Mutations in a nanobody designed against a Rhodococcus MepB domain protein

The surface covered by the nanobody on its target, a MepB domain containing protein from an unclassified Rhodococcus, spanned helices, strands and adjoining loops, mixing hydrophobic side chains with polar and charged ones. All structures and binding effects described here were computed predictions rather than measurements.

Target sequence: MHPELLELKRLVFDIDGSTLTDIVQEAESAEYGACAFLRDTVPVRFRVARTTPKKIGQFVTFWKRAGNGPIEPFDENDDLEILVVVTRTPERFGYFEFPKHVLRERGVLSMPGKEGKRAFRVYPTWDSPVSRTALATQLWQSRYFTDLSPGTACTLSRRTDGKPSILLDSVHPDPVGLLGEPSPTAYGDSR

Starting nanobody: QVQLVESGGGSVQAGGSLRLSCAASGVLLIGLNVGWFRQAPGKQREFVAAILSRTGNTYYADSVKGRFTITRDNAKNTMYLQMDSLKPEDTAVYYCNAWRGGASRGGGDYWGQGTQVTVSS

Co-folded model of the target and the binder:
């Protein structure tokens, strides 16, 4: 088990009573800690993002390959419901939980007539990006980010029934302008 | 039970100022990302301003940058939106929002009921 997945399990999954089973490593993306598992009954894809020398935020690959074919984005038919992306710096630790519908809405998953992404950048809430595009990305991603760094006032509750506490899809819709909808000229666009 | 309650809305003439407040109960705002959103009649809800919990960095929509200021008073468990140099296009219902990812782990996504701001020419 990847060390970052072990740490996430210790800090979150063991505390909320989740069970990780059927862990399969994805060898071609091993530098990003790539694996798949069931969290209780929910199919999860796991990645560890990486800092890069010249850009704020962290880079993660998220692609598949059938046999000897080219790499391609995941799509709606793939067996995943959640993408977990761990982020770490020497002082910080946290993770994103992206539900499948968010990955679809943000163009990460391939859809009919529109190819998805093989890689993208994540912005933990401890980063201070300056470009308008990075700020807009950080803002919508913050809906799915949990900061587990020491000294963070984040309280987690253990589930008593052993089922995962998966409220990763909000009961409220995401705000307009964070989902790639027809733009208000708000924070995501200069006018 | 978590509750966000906006106050301070009303009618002002263009060029005027208002200060919105959002008081929280049942949750501490210090550990959450907080923000203001607005919705004009017949339009979609749009982002106005936010403070992210870890850095305390402030974020503004381009349409309000330099005119609006978001702040948070952790001792009063309240956030504010100071709105200066108001324009008729700022007329909307304003909502406060507080959120944290991983809601099943003590996070959440909380919305107030909204307060009306009307800016006349």

Residues are numbered sequentially along each chain, not by an antibody scheme. Of the binder's three variable loops (CDRs), CDR2 initially lay against target T125, W126, L135 and Q138, while CDR3 met L139, S142, R143 and the strand at F145. Each variant was made from, and compared with, the best design so far.

Variant 1. Combining R54Q in CDR2 with R100S, A103L and G106L in CDR3 gave a far poorer predicted binder. Binder R54 had formed a salt bridge with target D147 and rested against T125 and W126, though near the like-charged R92. The other three residues had only grazed the target. The variant could not be placed reliably, and no single mutation could be blamed.

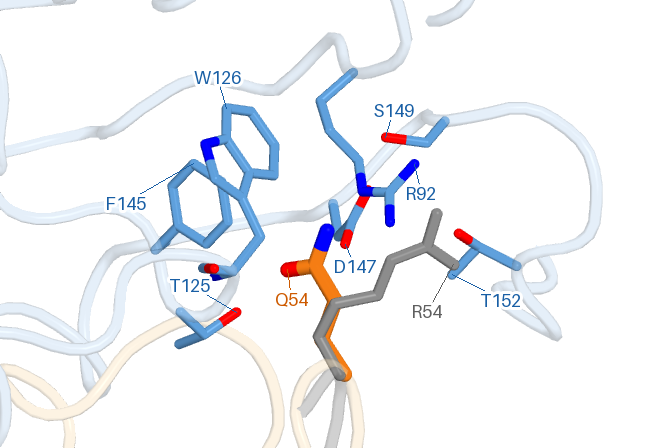
R54Q overlaid on the earlier pose, with the old side chain in gray, the new one in orange and target residues, including R92, W126 and D147, in blue. Here and below, any dashes link polar atoms that lie close in one sampled model; some don't hold up in repeat predictions, and the text doesn't count them.

Variant 2. With N33L in CDR1, the nanobody was a much poorer predicted binder. The asparagine had made only marginal contact with target T125 and S142, and the leucine variant had no dependable pose. Such light contacts did not explain so large a loss.

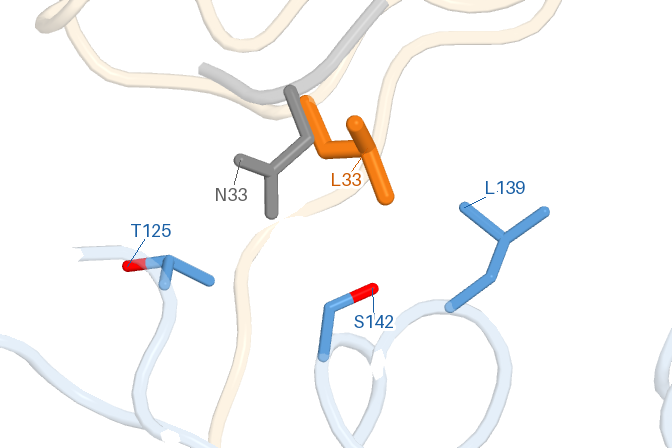
N33L overlaid on the earlier pose, beside target T125, L139 and S142.

Variant 3. The CDR3 mutation W99Q produced a far poorer predicted binder. The tryptophan had lain against target L139 and R143 and hydrogen-bonded to S142. Glutamine can form hydrogen bonds but lacks the broad aromatic face, whose loss may explain why no convincing complex emerged.

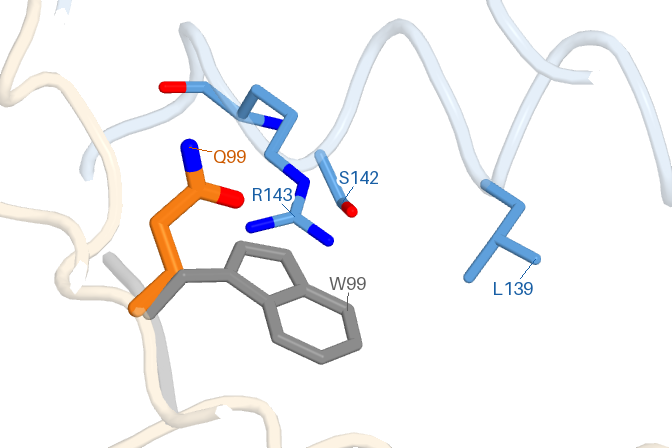
W99Q overlaid on the earlier pose, with target L139, S142 and R143.

Variant 4. N57F and Y59W in CDR2, together with N97S and G106V in CDR3, made a much poorer predicted binder. Binder N57, Y59 and N97 had hydrogen-bonded to target S128, Q138 and R143, respectively, and Y59 had also leaned on L135. Replacing several polar groups at once was plausibly costly, but the new pose was uncertain and individual effects could not be separated.

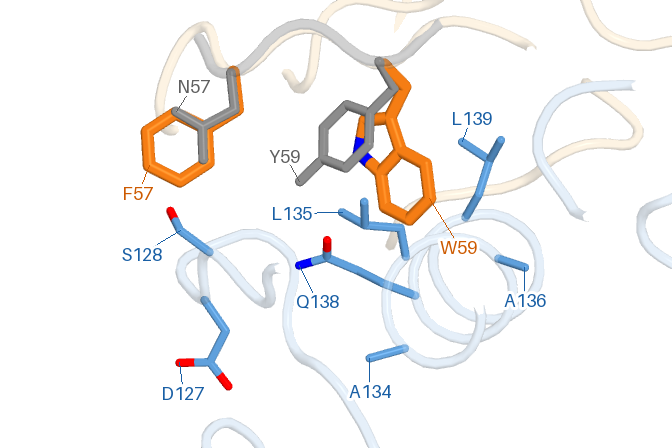
N57F and Y59W overlaid on the earlier pose, near target S128, L135 and Q138.

Variant 5. T55S in CDR2 yielded a far better predicted binder and became the best design so far. Serine kept the contact with target W126 and added two hydrogen bonds to the T125 backbone, one from its own backbone. As the pose shifted, binder N57 bonded to the target D127 backbone and binder Y59 reached target L139, while binder F47 left target Y187. Removing threonine's methyl group probably let the two loops fit more closely.

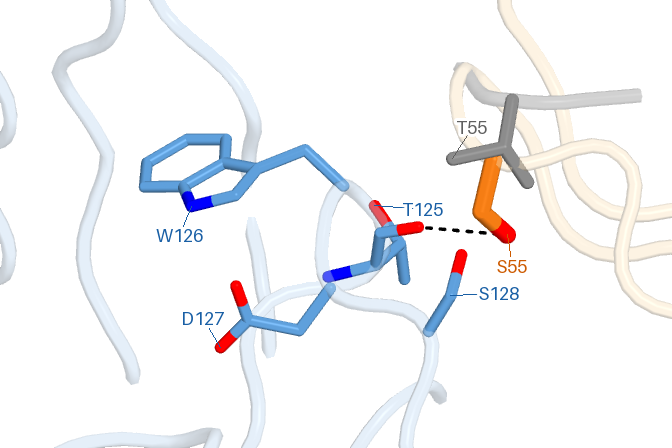
T55S beside target T125, W126, D127 and S128.

Variant 6. Adding A103L alone in CDR3 resulted in a far poorer predicted binder. The alanine had sat against target V171, whereas the leucine variant found no reliable placement. The larger side chain was apparently hard to accommodate with the rest of the binder unchanged.

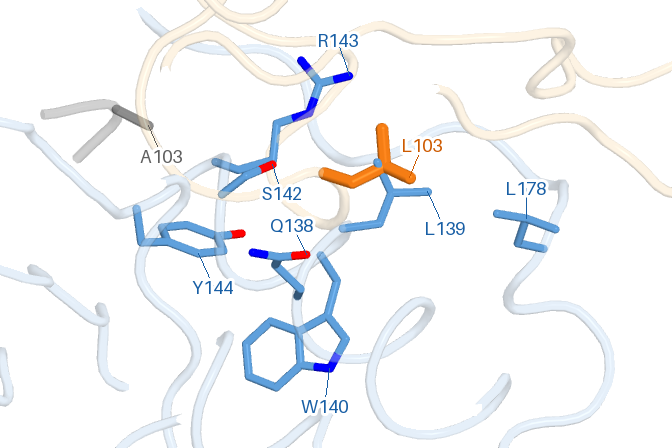
A103L overlaid on the earlier pose, with target L139, W140, R143 and L178.

Variant 7. The CDR2 variant N57L was neither a better nor a poorer predicted binder, and was not kept. Hydrogen bonds to target S128, Q138 and the D127 backbone gave way to simple packing against S128 in a shifted pose. Those bonds seemingly offered little net advantage over a nonpolar contact.

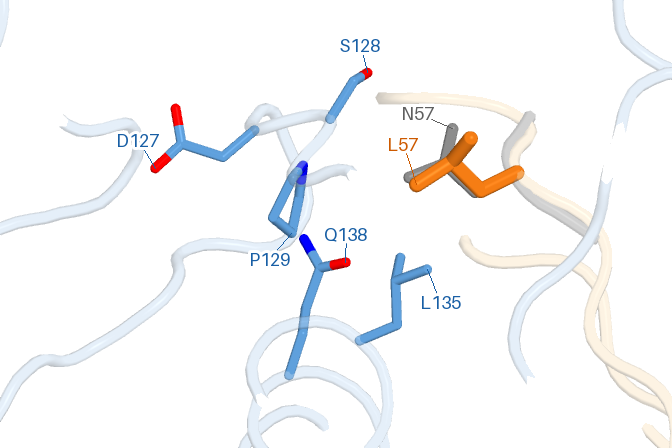
N57L near target D127, S128 and Q138, with the old binder overlaid on the new pose.

Variant 8. N97D, at the base of CDR3, made the nanobody a poorer predicted binder. A hydrogen bond to target R143 became a salt bridge, and the shifted pose brought binder F47 against target P175 and binder D109 against target H172. These gains did not account for the decline. Because D109 already paired with R143, a second carboxylate may have cost more in desolvation than it returned.

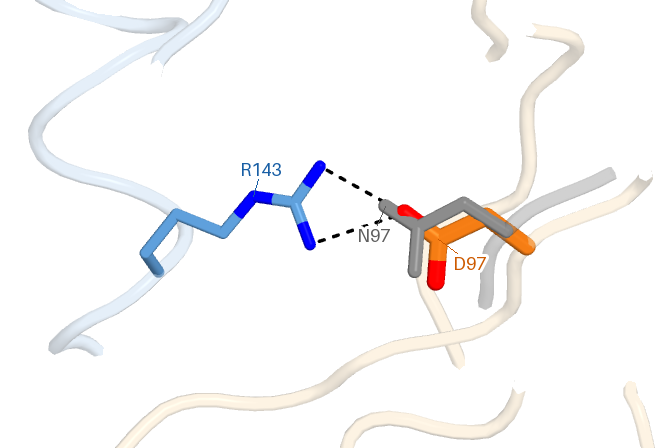
N97D beside target R143.

Variant 9. Introducing G106Y into CDR3 left a much poorer predicted binder. The glycine had only brushed target L168 and D169, and the variant's position could not be established. Tyrosine may have been too bulky, or the loop may have needed glycine's backbone freedom.

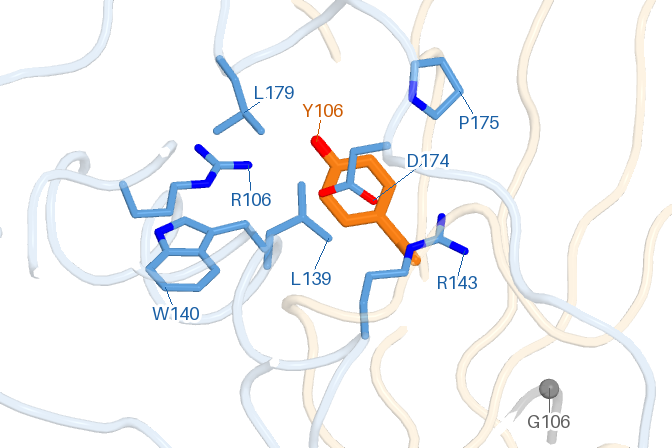
G106Y overlaid on the earlier pose, with target W140, R143, D174 and P175.

Variant 10. N33D in CDR1 gave a far poorer predicted binder. Like asparagine, aspartate scarcely reached target T125 and S142, although the pose shifted and binder R105 moved away from the like-charged target R39. The contacts left the loss unexplained. Together with N33L, it suggested that N33 helped to shape the binder's own loops.

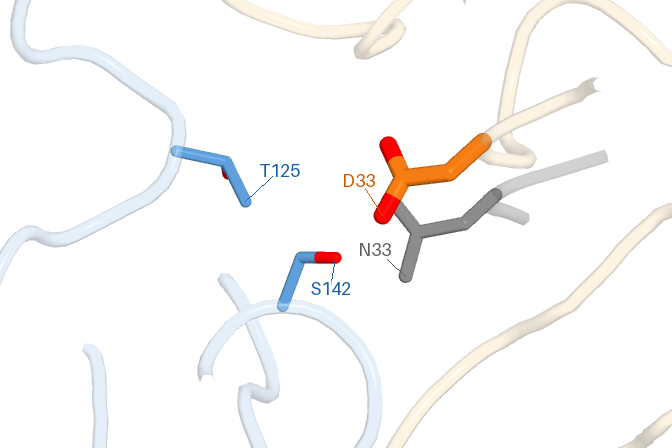
N33D near target T125 and S142.

Variant 11. The design carrying D109M in CDR3 was a much poorer predicted binder. Methionine removed the charge that had formed a salt bridge with target R143, and no trustworthy pose remained. That charge pair probably helped anchor CDR3 to the helix.

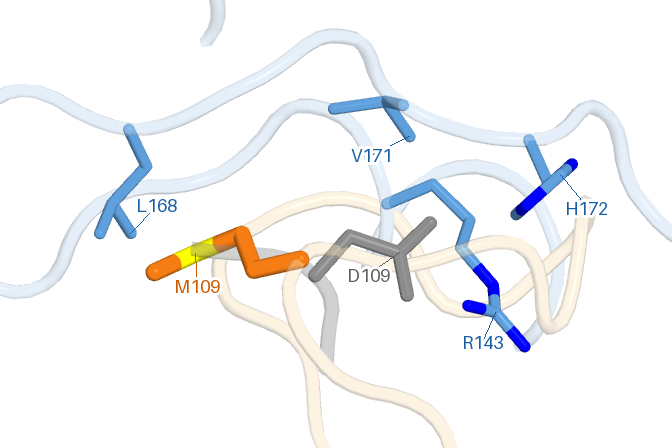
D109M overlaid on the earlier pose, with target R143, L168, V171 and H172.

Variant 12. G31N in CDR1, R54G in CDR2, and A103L and G108K in CDR3 together made a better predicted binder, and all were carried forward. In a shifted pose, binder L103 nestled among target I82, E97, P99 and I166, its backbone hydrogen-bonding to E97 and the L167 backbone. R54G gave up packing against target R92 and W126 but removed a positive charge beside R92. Binder N31 only grazed target T152, and binder K108 made no lasting contact. Since A103L alone had been harmful in the same background, its fit appeared to depend on at least one accompanying mutation.

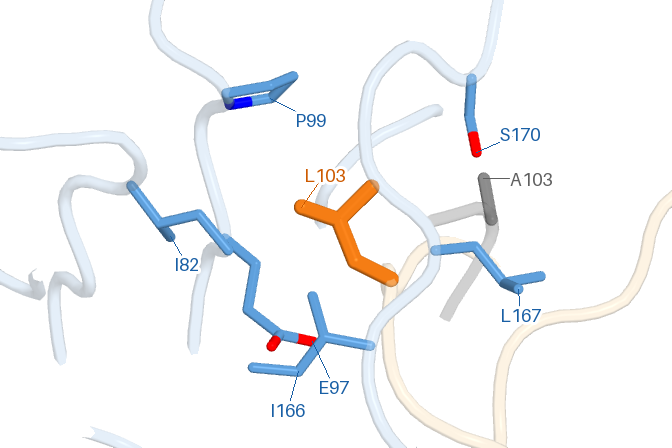
A103L among target I82, E97, P99, I166 and L167, with the old binder overlaid on the new pose.

Variant 13. On its own, N97S in CDR3 produced a far poorer predicted binder. The shorter serine lost the hydrogen bond to target R143, and the pose moved, separating binder L103 from target I82 while binder F47 met target L179. Taken with N97D, this pointed to a preference for a neutral polar side chain long enough to reach the arginine.

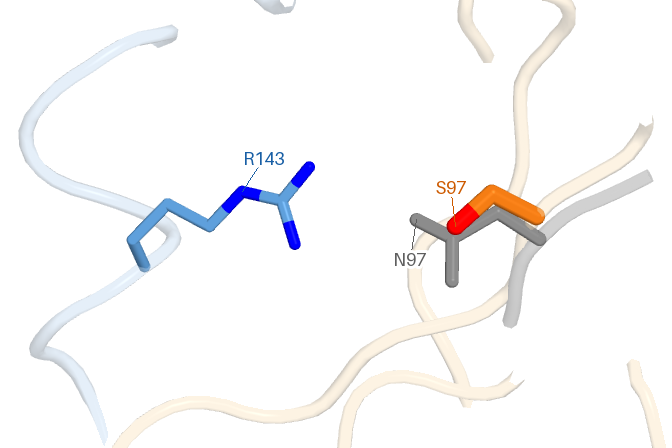
N97S beside target R143.

Variant 14. With N57V in CDR2, the nanobody was about as good a predicted binder as before, so asparagine stayed. Valine rested against target S128 instead of hydrogen-bonding to Q138 and the D127 backbone, and binder R100 gained a bond to the target A153 backbone. As with leucine, packing appeared to substitute for polar contacts here.

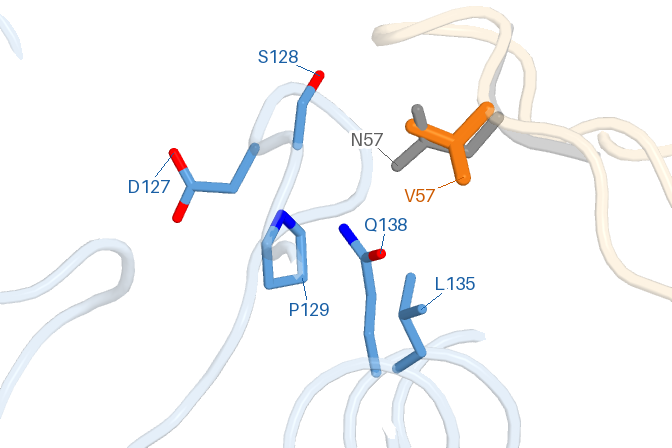
N57V near target D127, S128 and Q138.

Variant 15. G107A in CDR3 gave a better predicted binder and was retained. Neither glycine nor alanine contacted the target consistently. Elsewhere, binder G102 gained a backbone-to-backbone hydrogen bond with target R143, binder K65 moved away from the like-charged target R132, and binder D109 lost contact with target H172. The benefit was probably indirect, with alanine restricting a flexible loop to a suitable shape.

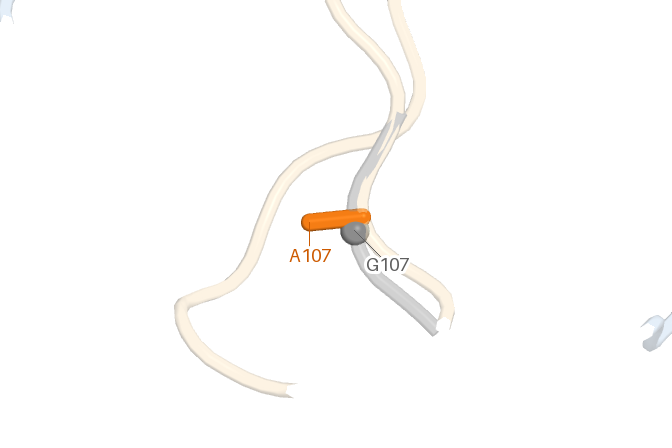
G107A, with no target residue near enough to be drawn.

Variant 16. The CDR3 mutation G101I led to a much poorer predicted binder. The glycine backbone had hydrogen-bonded to target T146 and the F145 backbone, whereas isoleucine merely pressed against T146 and C154. The pose shifted, and binder R100 and G102 lost their bonds to the backbones of target D147 and R143. The branched side chain likely pushed this whole segment out of its pairing with the strand.

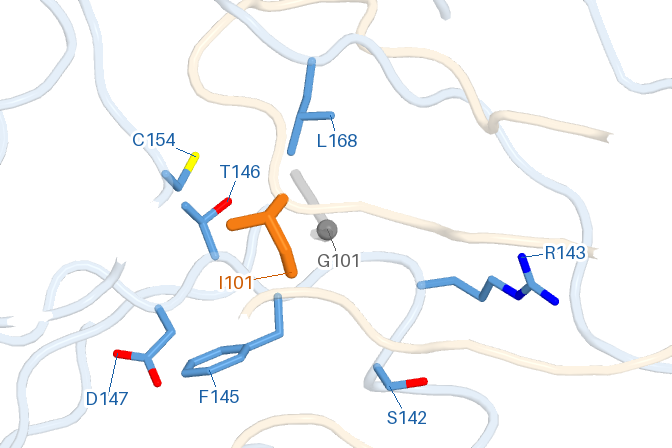
G101I with target R143, F145, T146, D147 and C154.

Variant 17. S55Q in CDR2 made a poorer predicted binder. Glutamine still touched target W126 and bonded to its backbone, but both hydrogen bonds to T125 disappeared. Like threonine, it seemed too large for the close approach that serine allowed.

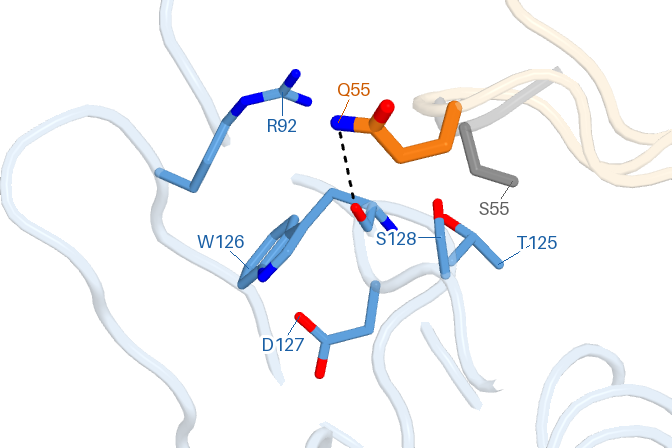
S55Q beside target T125, W126 and D127.

The best design overall was variant 15, which carried G31N, R54G, T55S, A103L, G107A and G108K and was a far better predicted binder than the starting nanobody.

Final sequence: QVQLVESGGGSVQAGGSLRLSCAASGVLLINLNVGWFRQAPGKQREFVAAILSGSGNTYYADSVKGRFTITRDNAKNTMYLQMDSLKPEDTAVYYCNAWRGGLSRGAKDYWGQGTQVTVSS

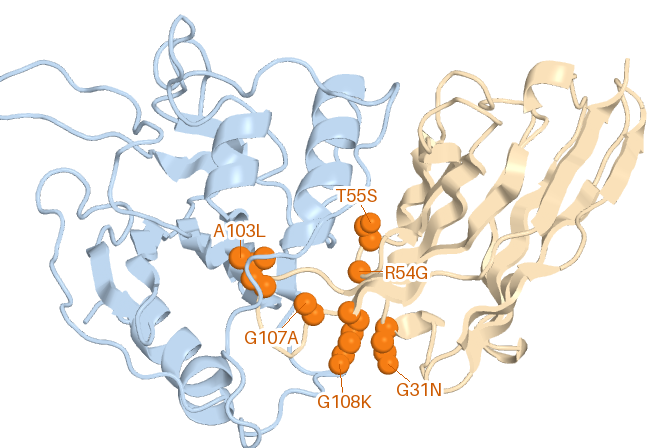
The final complex, with the target in pale blue, the binder in pale orange and side chains that differ from the start as orange spheres.

For this target, the predictions favored a binder that surrounded the helix bearing R143 with an aromatic W99, a neutral amide at N97 and an acidic D109. They also favored small residues where backbones met: binder S55 against target T125, and binder G101 along target F145 and T146. Binder L103 suited the largely hydrophobic patch at target I82, P99 and I166, but only alongside other mutations, and alanine was preferred to glycine at binder position 107. In the final model, binder F47 and Y59 covered target L139 and L135, and binder D62 and R105 paired with target R132 and D161, although none of these was tested alone.

Binder position 57 accepted asparagine, leucine or valine about equally. The predictions argued against adding bulk at binder positions 55, 101 and 106, charging or shortening N97, removing the ring of W99 or the charge of D109, and replacing N33, which mattered despite making little contact with the target.